The starting design is a nanobody against the ribonuclease P protein component from Leptotrichiaceae.

Target sequence: MEKLRKSKEFNRVYNKGKKLSGKYILIFEYNAKSQRLGFVASKKTGNSVYRSRAKRLLREAARLNIDLFRLDKEYVLVAKSIFKDKMKEIKYQDIEQDLKNIFKRKKNI

Starting nanobody: QLQLVESGGGLVQAGGSMRLSCAASRNVRFPFMGWHRQAPGKQRELVAKIVEHKITYADSVKGRFTISRDNTKNTVYLQMNSLKVEDTAVYYCAATSPDNFRGYWGQGTQVTVSS

Computed backbone of the complex, before any changes:
Amino acid sequence: MEKLRKSKEFNRVYNKGKKLSGKYILIFEYNAKSQRLGFVASKKTGNSVYRSRAKRLLREAARLNIDLFRLDKEYVLVAKSIFKDKMKEIKYQDIEQDLKNIFKRKKNI
Amino acid sequence: QLQLVESGGGLVQAGGSMRLSCAASRNVRFPFMGWHRQAPGKQRELVAKIVEHKITYADSVKGRFTISRDNTKNTVYLQMNSLKVEDTAVYYCAATSPDNFRGYWGQGTQVTVSS
């Protein structure tokens, strides 16, 4: 299992990718030869405990719904600042539904 | 190093049948496996996929193609029946693992359907 690192590929997705926004999740996507997902939680989501939980929620939602993501794209999923204010109220189901809603509006192909 | 290796392609007459195989080089669990194809001058398109135990087919192949998996051999198959000239394409095996969030493609195998 390879650690997520800042690399030229993920910088390209993060800086130049198409932006898809939900209530809790911001997704950047960019065309690629093969699928790759990265997960980000900045200081805006809170302390290190809050950032770790936010990233775990994003990973869990993506893992259980991996078929929403195309094999010919790279993605960066970003926890939005709403996590800082609502961390104790946010449940996995809120994150999963937000992810599904984002791709429903995009009409996954 | 993980690799997907396709086999079974070649030349076949319209109306005929062909079976493609894809074997993973390592014993790695792939809850998502499938087949895509790319005809000359066209974009790569989904043909069939297995996600856990759910199977999905493209409308153009439904009823003619069957995807199956042998988990004991880390192999996925595509049985193609009633082949048409428009099925001519390079067929790619694809797999993804949600645990490492990476997708993998095979090298592709040519399928040519002659009239």
């Amino acid at each position: 299992m390879e650690k997520l690192r800042k690399s030229k590929e993920f910088n390209r997705v993060y800086n130049k990718g198409k932006k898809l926004s939900g209530k809790y999740i911001l997704i950047f996507e960019y065309n690629a030869k093969s699928q790759r997902l990265g997960f980000v939680a900045s200081k805006k989501t809170g302390n290190s405990v809050y950032r770790s939980r936010a990233k775990r929620l994003l990973r869990e939602a993506a893992r259980l719904n991996i078929d929403l993501f195309r094999l010919d794209k790279e993605y960066v999923l970003v926890a939005k600042s709403i996590f800082k204010d609502k961390m104790k109220e946010i449940k996995y189901q809120d994150i999963e539904q937000d992810l599904k809603n984002i791709f429903k509006r995009k009409k996954n192909i | 190093q993980l690799q997907l290796v396709e086999s079974g392609g070649g030349l076949v007459q319209a109306g005929g049948s062909m079976r493609l195989s894809c074997a993973a080089s390592r014993n790695v669990r792939f809850p998502f496996m499938g087949w895509h194809r790319q005809a000359p001058g066209k974009q790569r398109e989904l043909v069939a996929k297995i996600v856990e135990h759910k199977i999905t087919y493209a409308d153009s192949v439904k009823g003619r193609f069957t995807i199956s998996r042998d988990n004991t051999k880390n192999t996925v198959y595509l049985q193609m029946n009633s082949l048409k000239v428009e099925d001519t394409a390079v067929y790619y095996c694809a797999a993804t693992s949600p645990d490492n969030f990476r997708g993998y493609w095979g090298q592709g195998t040519q399928v040519t359907v002659s009239s």

All complexes here are modeled, and the binding outcomes are predictions drawn from them, not measurements. Residues are numbered sequentially along each chain, not by an antibody scheme.

The binder's CDR3 lies along a target strand and its adjoining loop, where F101 and G103 form backbone hydrogen bonds with target L37 and Q35. The F101 ring sits between that strand and a helix. Binder T96 also hydrogen-bonds to Q35, V51 in CDR2 rests against target D67, and framework residues H36 and W105 meet target L71. Each round alters the parent sequence, meaning the best design so far.

## Round 1: positions 99 and 102

The swaps are D to T at position 99 and R to L at position 102. D99 grazes target R63, and R102 lies near the like-charged target R36. For binding to the target, the pair is predicted to be detrimental. The variant has no reliable pose to explain why, and the parent sequence stays.

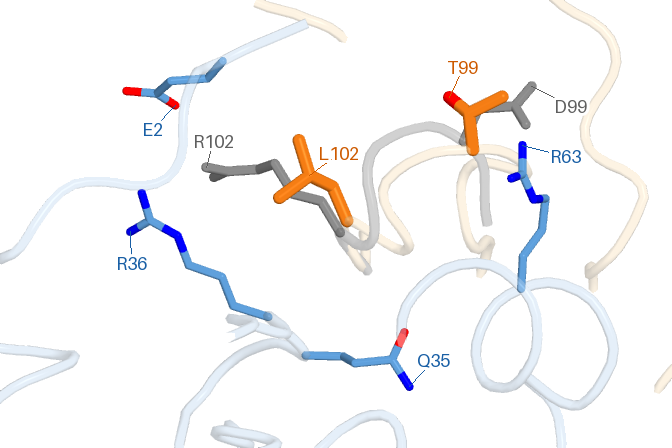
D to T at 99 and R to L at 102, overlaid on the parent pose, with old side chains gray, new ones orange and target E2, Q35, R36 and R63 blue. Each close-up shows one of several predicted models, with close polar atoms joined by dashes; the discussion ignores those that don't recur across predictions.

## Round 2: positions 94 and 103

Next come A to F at position 94 and G to S at position 103. A94 brushes target L71, and G103 pairs with the backbone of target Q35. With these swaps, the complex is expected to be far less stable. No dependable pose emerges, and both are dropped. Either larger side chain may crowd the interface.

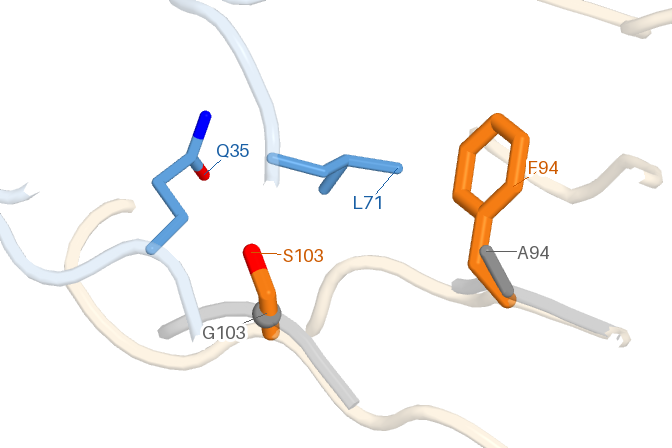
A to F at 94 and G to S at 103, overlaid on the parent pose beside target Q35 and L71.

## Round 3: positions 51 and 94

This round combines V to T at position 51, against target D67, with A to D at position 94, at the edge of target L71. The predicted consequence is greatly weakened binding. The binder cannot be placed with confidence, perhaps because polar groups are costly to bury at these sites. Neither swap is kept.

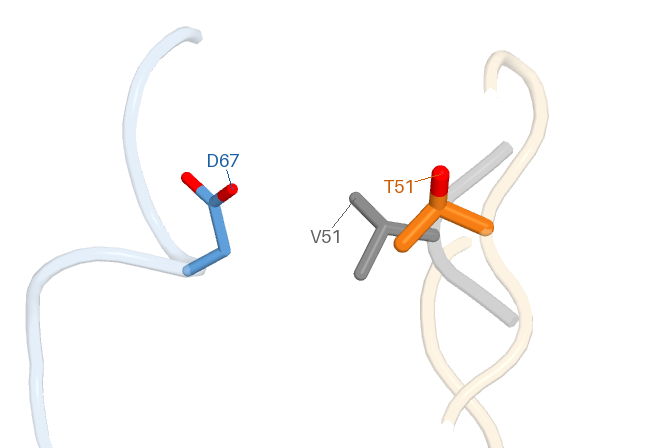
V to T at 51, overlaid on the parent pose beside target D67.

## Round 4: position 32

The swap is F to Y at position 32, a CDR1 residue without consistent target contact. Modeled binding rises sharply, and the variant becomes the parent sequence.

Y32 rests against target L71. Binder P31 gains contact with target R63 and I66, and binder K49 forms a salt bridge with target D67, while W105 lets go of target K33 and S34. The only addition is a hydroxyl, which appears to settle CDR1 and CDR2 against the helix.

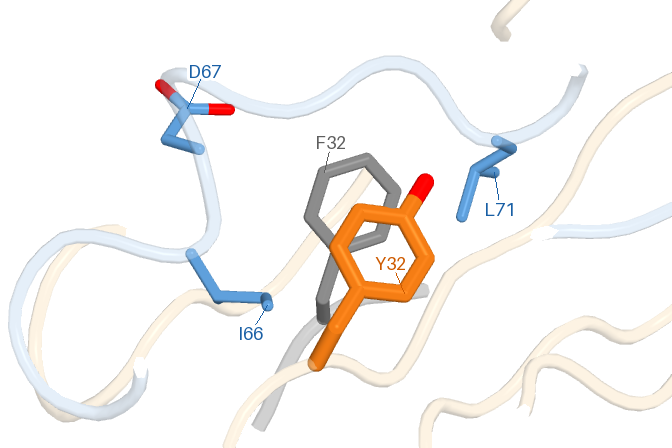
F to Y at 32, with target I66, D67 and L71.

## Round 5: positions 51 and 102

Here V to K at position 51 accompanies R to Q at position 102. V51 touches target D67, while R102 now leans on target R36 and forms a salt bridge with target E9. For predicted binding, the pair is strongly detrimental and is discarded. There is no reliable pose. Loss of the salt bridge or a poor fit of the long lysine could be responsible.

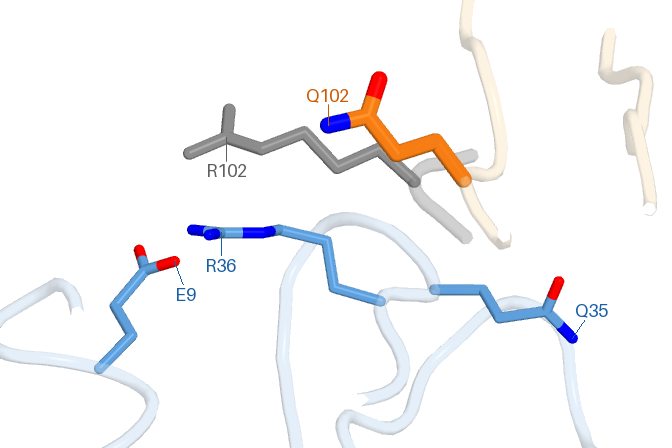
R to Q at 102, with target E9, Q35 and R36.

## Round 6: positions 29 and 100

The swaps are R to D at position 29, which has no lasting target contact, and N to D at position 100, which grazes target L37. Once the binder acquires both, the complex is predicted to be more stable, and both carry forward.

D29 forms a salt bridge and a backbone hydrogen bond with target R63, while D100 still only grazes L37. Less positive charge facing an arginine-rich surface may help, though neither swap is tested alone.

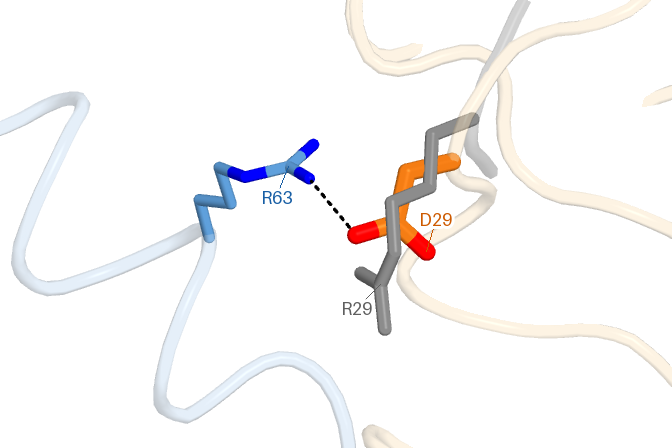
R to D at 29, with target R63.

## Round 7: positions 52 and 98

This round pairs E to N at position 52 with P to A at position 98. Both old residues skim target R63, and E52 also skims L64. The computed consequence is strengthened binding, so both swaps enter the parent sequence.

N52 hydrogen-bonds to the backbone of target R63 and L64, and A98 settles against R63, although binder D29 loses its backbone hydrogen bond. The gain could come from removing the charge at 52, freeing CDR3 of a rigid proline, or both.

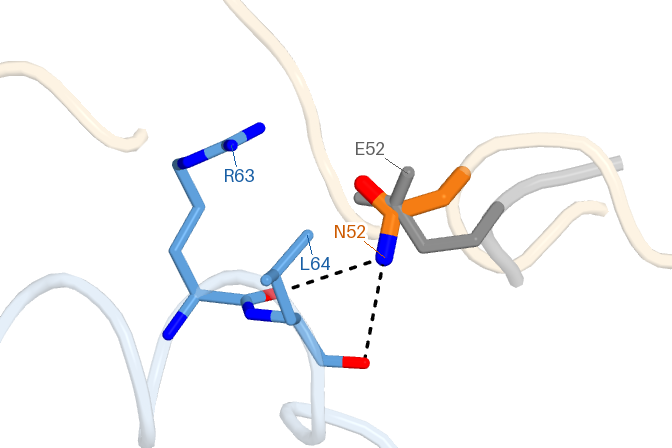
E to N at 52, with target R63 and L64.

## Round 8: position 52

The swap N to M at position 52 replaces the amide bonded to the backbone of target R63 and L64. Modeled binding holds about steady, and the parent sequence keeps N52. Methionine lies against L64, suggesting that nonpolar contact can stand in for those hydrogen bonds.

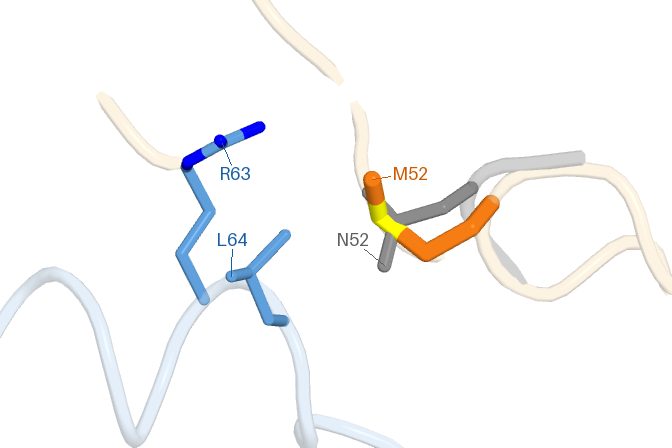
N to M at 52, with target R63 and L64.

## Round 9: position 101

Next is F to L at position 101, where the ring contacts target L37, F39, R59, A62 and R63. For binding, the swap is predicted to be detrimental, so F101 stays.

Leucine keeps the backbone bond to L37 but no longer reaches A62. Binder A98 and D99 gain backbone hydrogen bonds to target R59, while D29 and A98 lose their hold on R63. The smaller side chain probably fills the pocket less well, letting the loop shift.

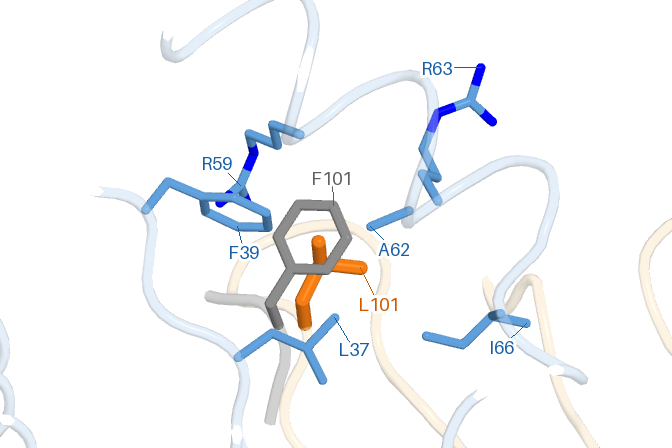
F to L at 101, with target L37, F39, R59, A62, R63 and I66.

## Round 10: position 96

The swap is T to L at position 96, where threonine hydrogen-bonds to target Q35 and touches I66. With leucine there, the complex is expected to be much less stable, and T96 is retained.

L96 touches both residues but makes no hydrogen bond. Binder P31 also loses target I66, and F101 loses target A62, so the extra bulk seems to displace neighboring contacts.

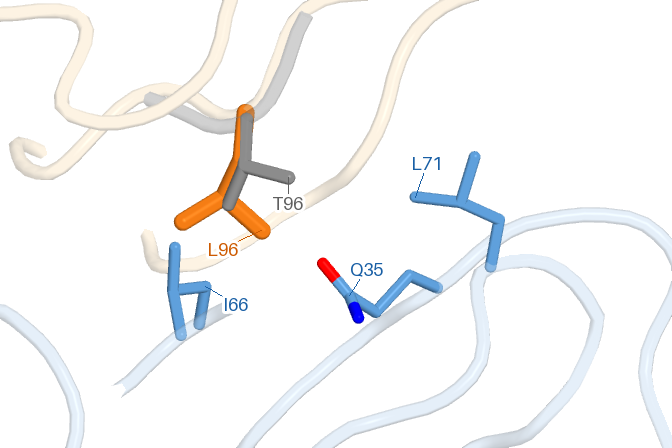
T to L at 96, with target Q35, I66 and L71.

## Round 11: positions 32 and 103

Here Y to F at position 32 joins G to D at position 103. Y32 contacts target L71, and G103 bonds to the backbone of target Q35. The predicted consequence is severely weakened binding, and neither swap is kept.

No trustworthy pose results. Undoing round 4 probably contributes, so any cost of aspartate at 103 cannot be separated out.

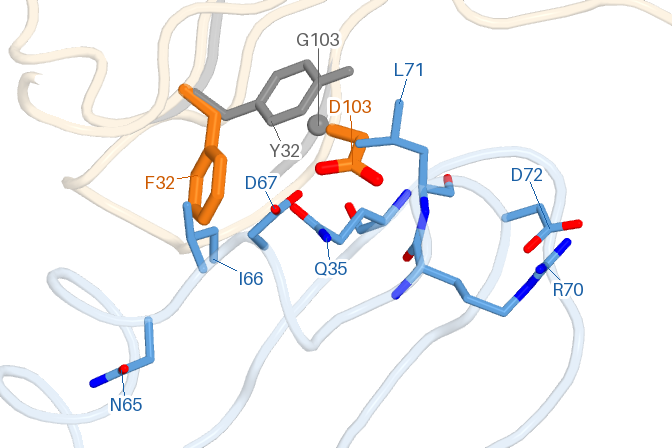
Y to F at 32 and G to D at 103, overlaid on the parent pose near target Q35, I66, D67 and L71.

## Round 12: positions 31 and 96

The swaps are P to E at position 31 and T to W at position 96. P31 lies against target R63 and I66, and T96 engages target Q35 and I66. Modeled binding drops steeply, leaving the parent sequence unchanged.

W96 still hydrogen-bonds to Q35 and touches target L37, R63 and I66, while E31 keeps only R63. Binder D29, H36 and F101 lose contact with target R63, L71 and A62, respectively. Tryptophan may wedge the surfaces apart, and losing proline may loosen CDR1.

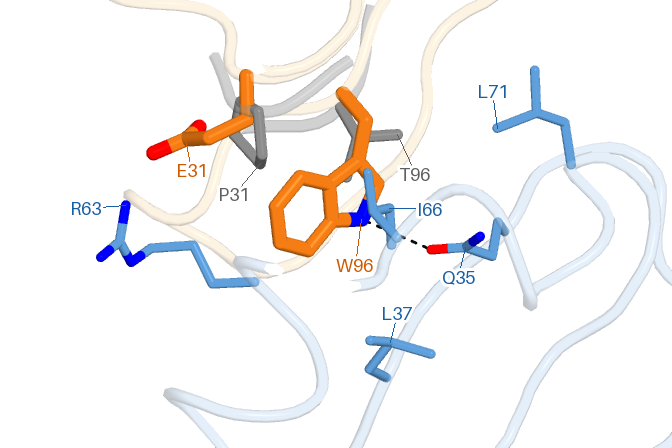
T to W at 96 and P to E at 31, with target Q35, L37, R63, I66 and L71.

## Round 13: positions 31 and 101

Now P to E at position 31 comes with F to I at position 101. P31 rests on the target helix, and F101 fills the pocket between helix and strand. For predicted binding, the pair is highly detrimental and is set aside. The pose is uncertain. Beta-branched isoleucine may suit the pocket poorly, but E31 could share the blame.

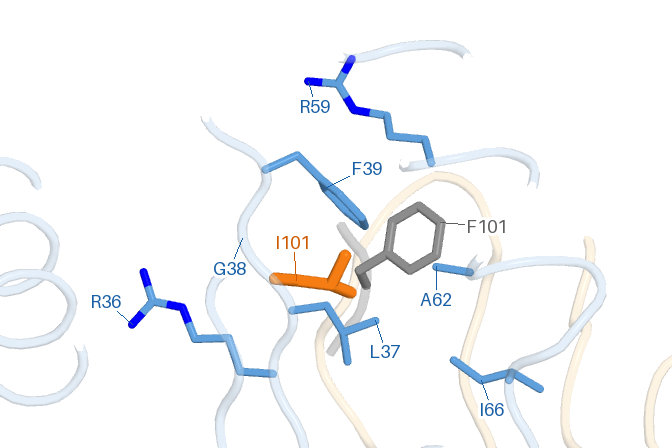
F to I at 101, overlaid on the parent pose near target L37, F39, R59, A62 and I66.

## Round 14: positions 29 and 32

This round makes D to Q at position 29 and Y to I at position 32. D29 pairs with target R63, and Y32 meets target L71. With both swaps, the modeled complex is far less stable, and neither carries forward.

Q29 has no persistent contact, and I32 touches target I66 instead of L71. Binder F101 gains I66 and W105 regains target K33, but P31 and N52 lose R63, and K49 loses its salt bridge. This resembles the starting arrangement, which suggests that losing tyrosine is the larger problem.

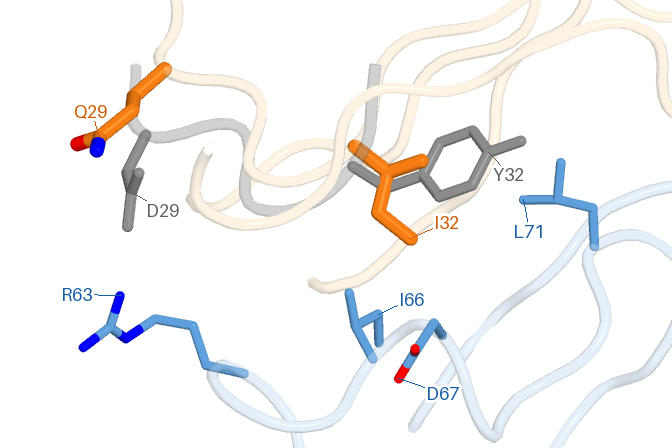
Y to I at 32 and D to Q at 29, with target R63, I66, D67 and L71.

## Round 15: position 29

The single swap D to V at position 29 replaces the aspartate that pairs with target R63. The predicted consequence is roughly preserved binding, and the parent sequence keeps D29.

Valine makes no stable target contact, so the salt bridge appears dispensable. The gain in round 6 may owe more to removing R29 or adding D100.

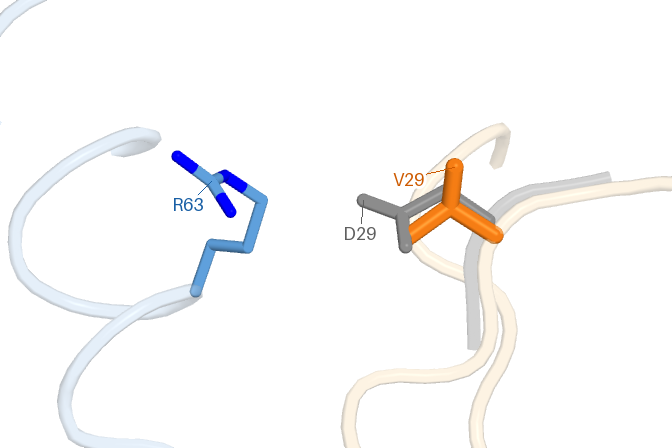
D to V at 29, with target R63.

## Round 16: positions 52 and 98

The swaps are N to Y at position 52, which bonds to the backbone of target R63 and L64, and A to E at position 98, which touches R63. Modeled binding falls sharply, and both are dropped.

Y52 hydrogen-bonds to R63 and lies against it and L64, while E98 adds a salt bridge to R63. Binder D29 and P31, however, lose that arginine. The larger side chains may draw it away from CDR1, though their separate effects are unknown.

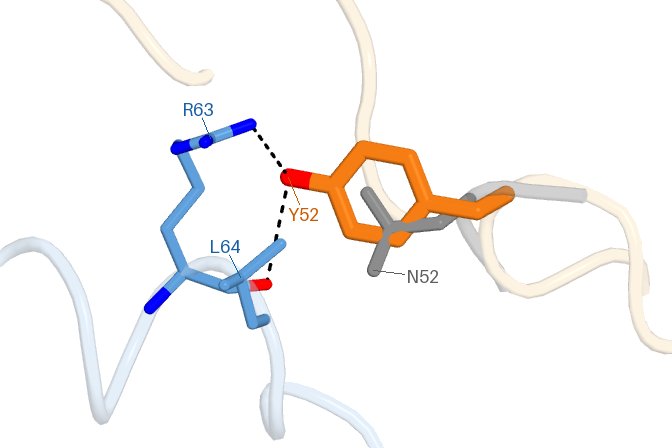
N to Y at 52, with target R63 and L64.

## Round 17: position 101

The swap is F to V at position 101, in the pocket lined by target L37, F39, R59, A62 and R63. For binding, it is predicted to be strongly detrimental, and F101 stays. No reliable pose is found. Valine, shorter than leucine and branched near the backbone, probably leaves more of the pocket empty.

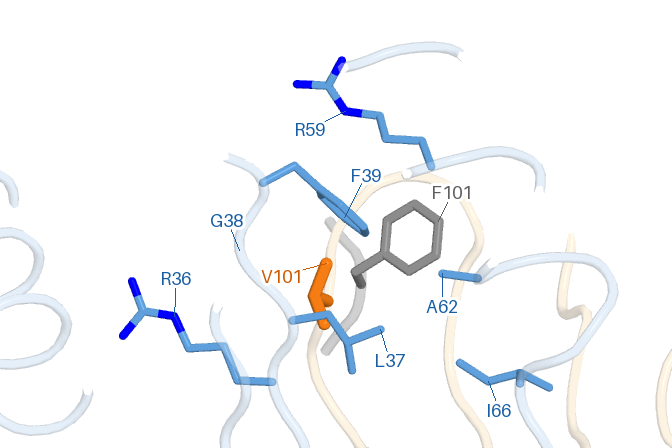
F to V at 101, overlaid on the parent pose near target L37, F39, R59, A62 and I66.

## What the predictions favor

The best design is the parent sequence from round 7, predicted to bind far better than the start. It carries the new residues D29, Y32, N52, A98 and D100.

Final sequence: QLQLVESGGGLVQAGGSMRLSCAASRNVDFPYMGWHRQAPGKQRELVAKIVNHKITYADSVKGRFTISRDNTKNTVYLQMNSLKVEDTAVYYCAATSADDFRGYWGQGTQVTVSS

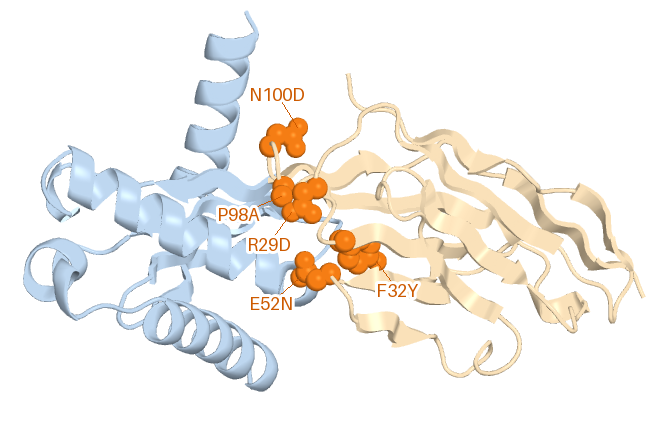
The final complex, with the target pale blue, the binder pale orange and side chains that differ from the start as orange spheres.

The predictions favor a binder that pairs its CDR3 backbone with target Q35 and L37 while covering the helix around R63 and nearby L71. Single swaps give the clearest preferences: tyrosine at 32 beside L71, phenylalanine at 101 to fill the pocket, and small, polar threonine at 96 beside Q35.

Paired swaps suggest, less firmly, keeping P31, V51 and R102, with small residues at 94, 98 and 103. Binder K49 pairs with target D67, and H36 and W105 contact L71, though none of these three is varied. Position 29 accepts aspartate or valine, and 52 accepts asparagine or methionine.

The models disfavor smaller aliphatic residues at 101, bulk at 96, loss of the tyrosine at 32, and large side chains at 52 and 98 together, even when these bring new contacts with target R63.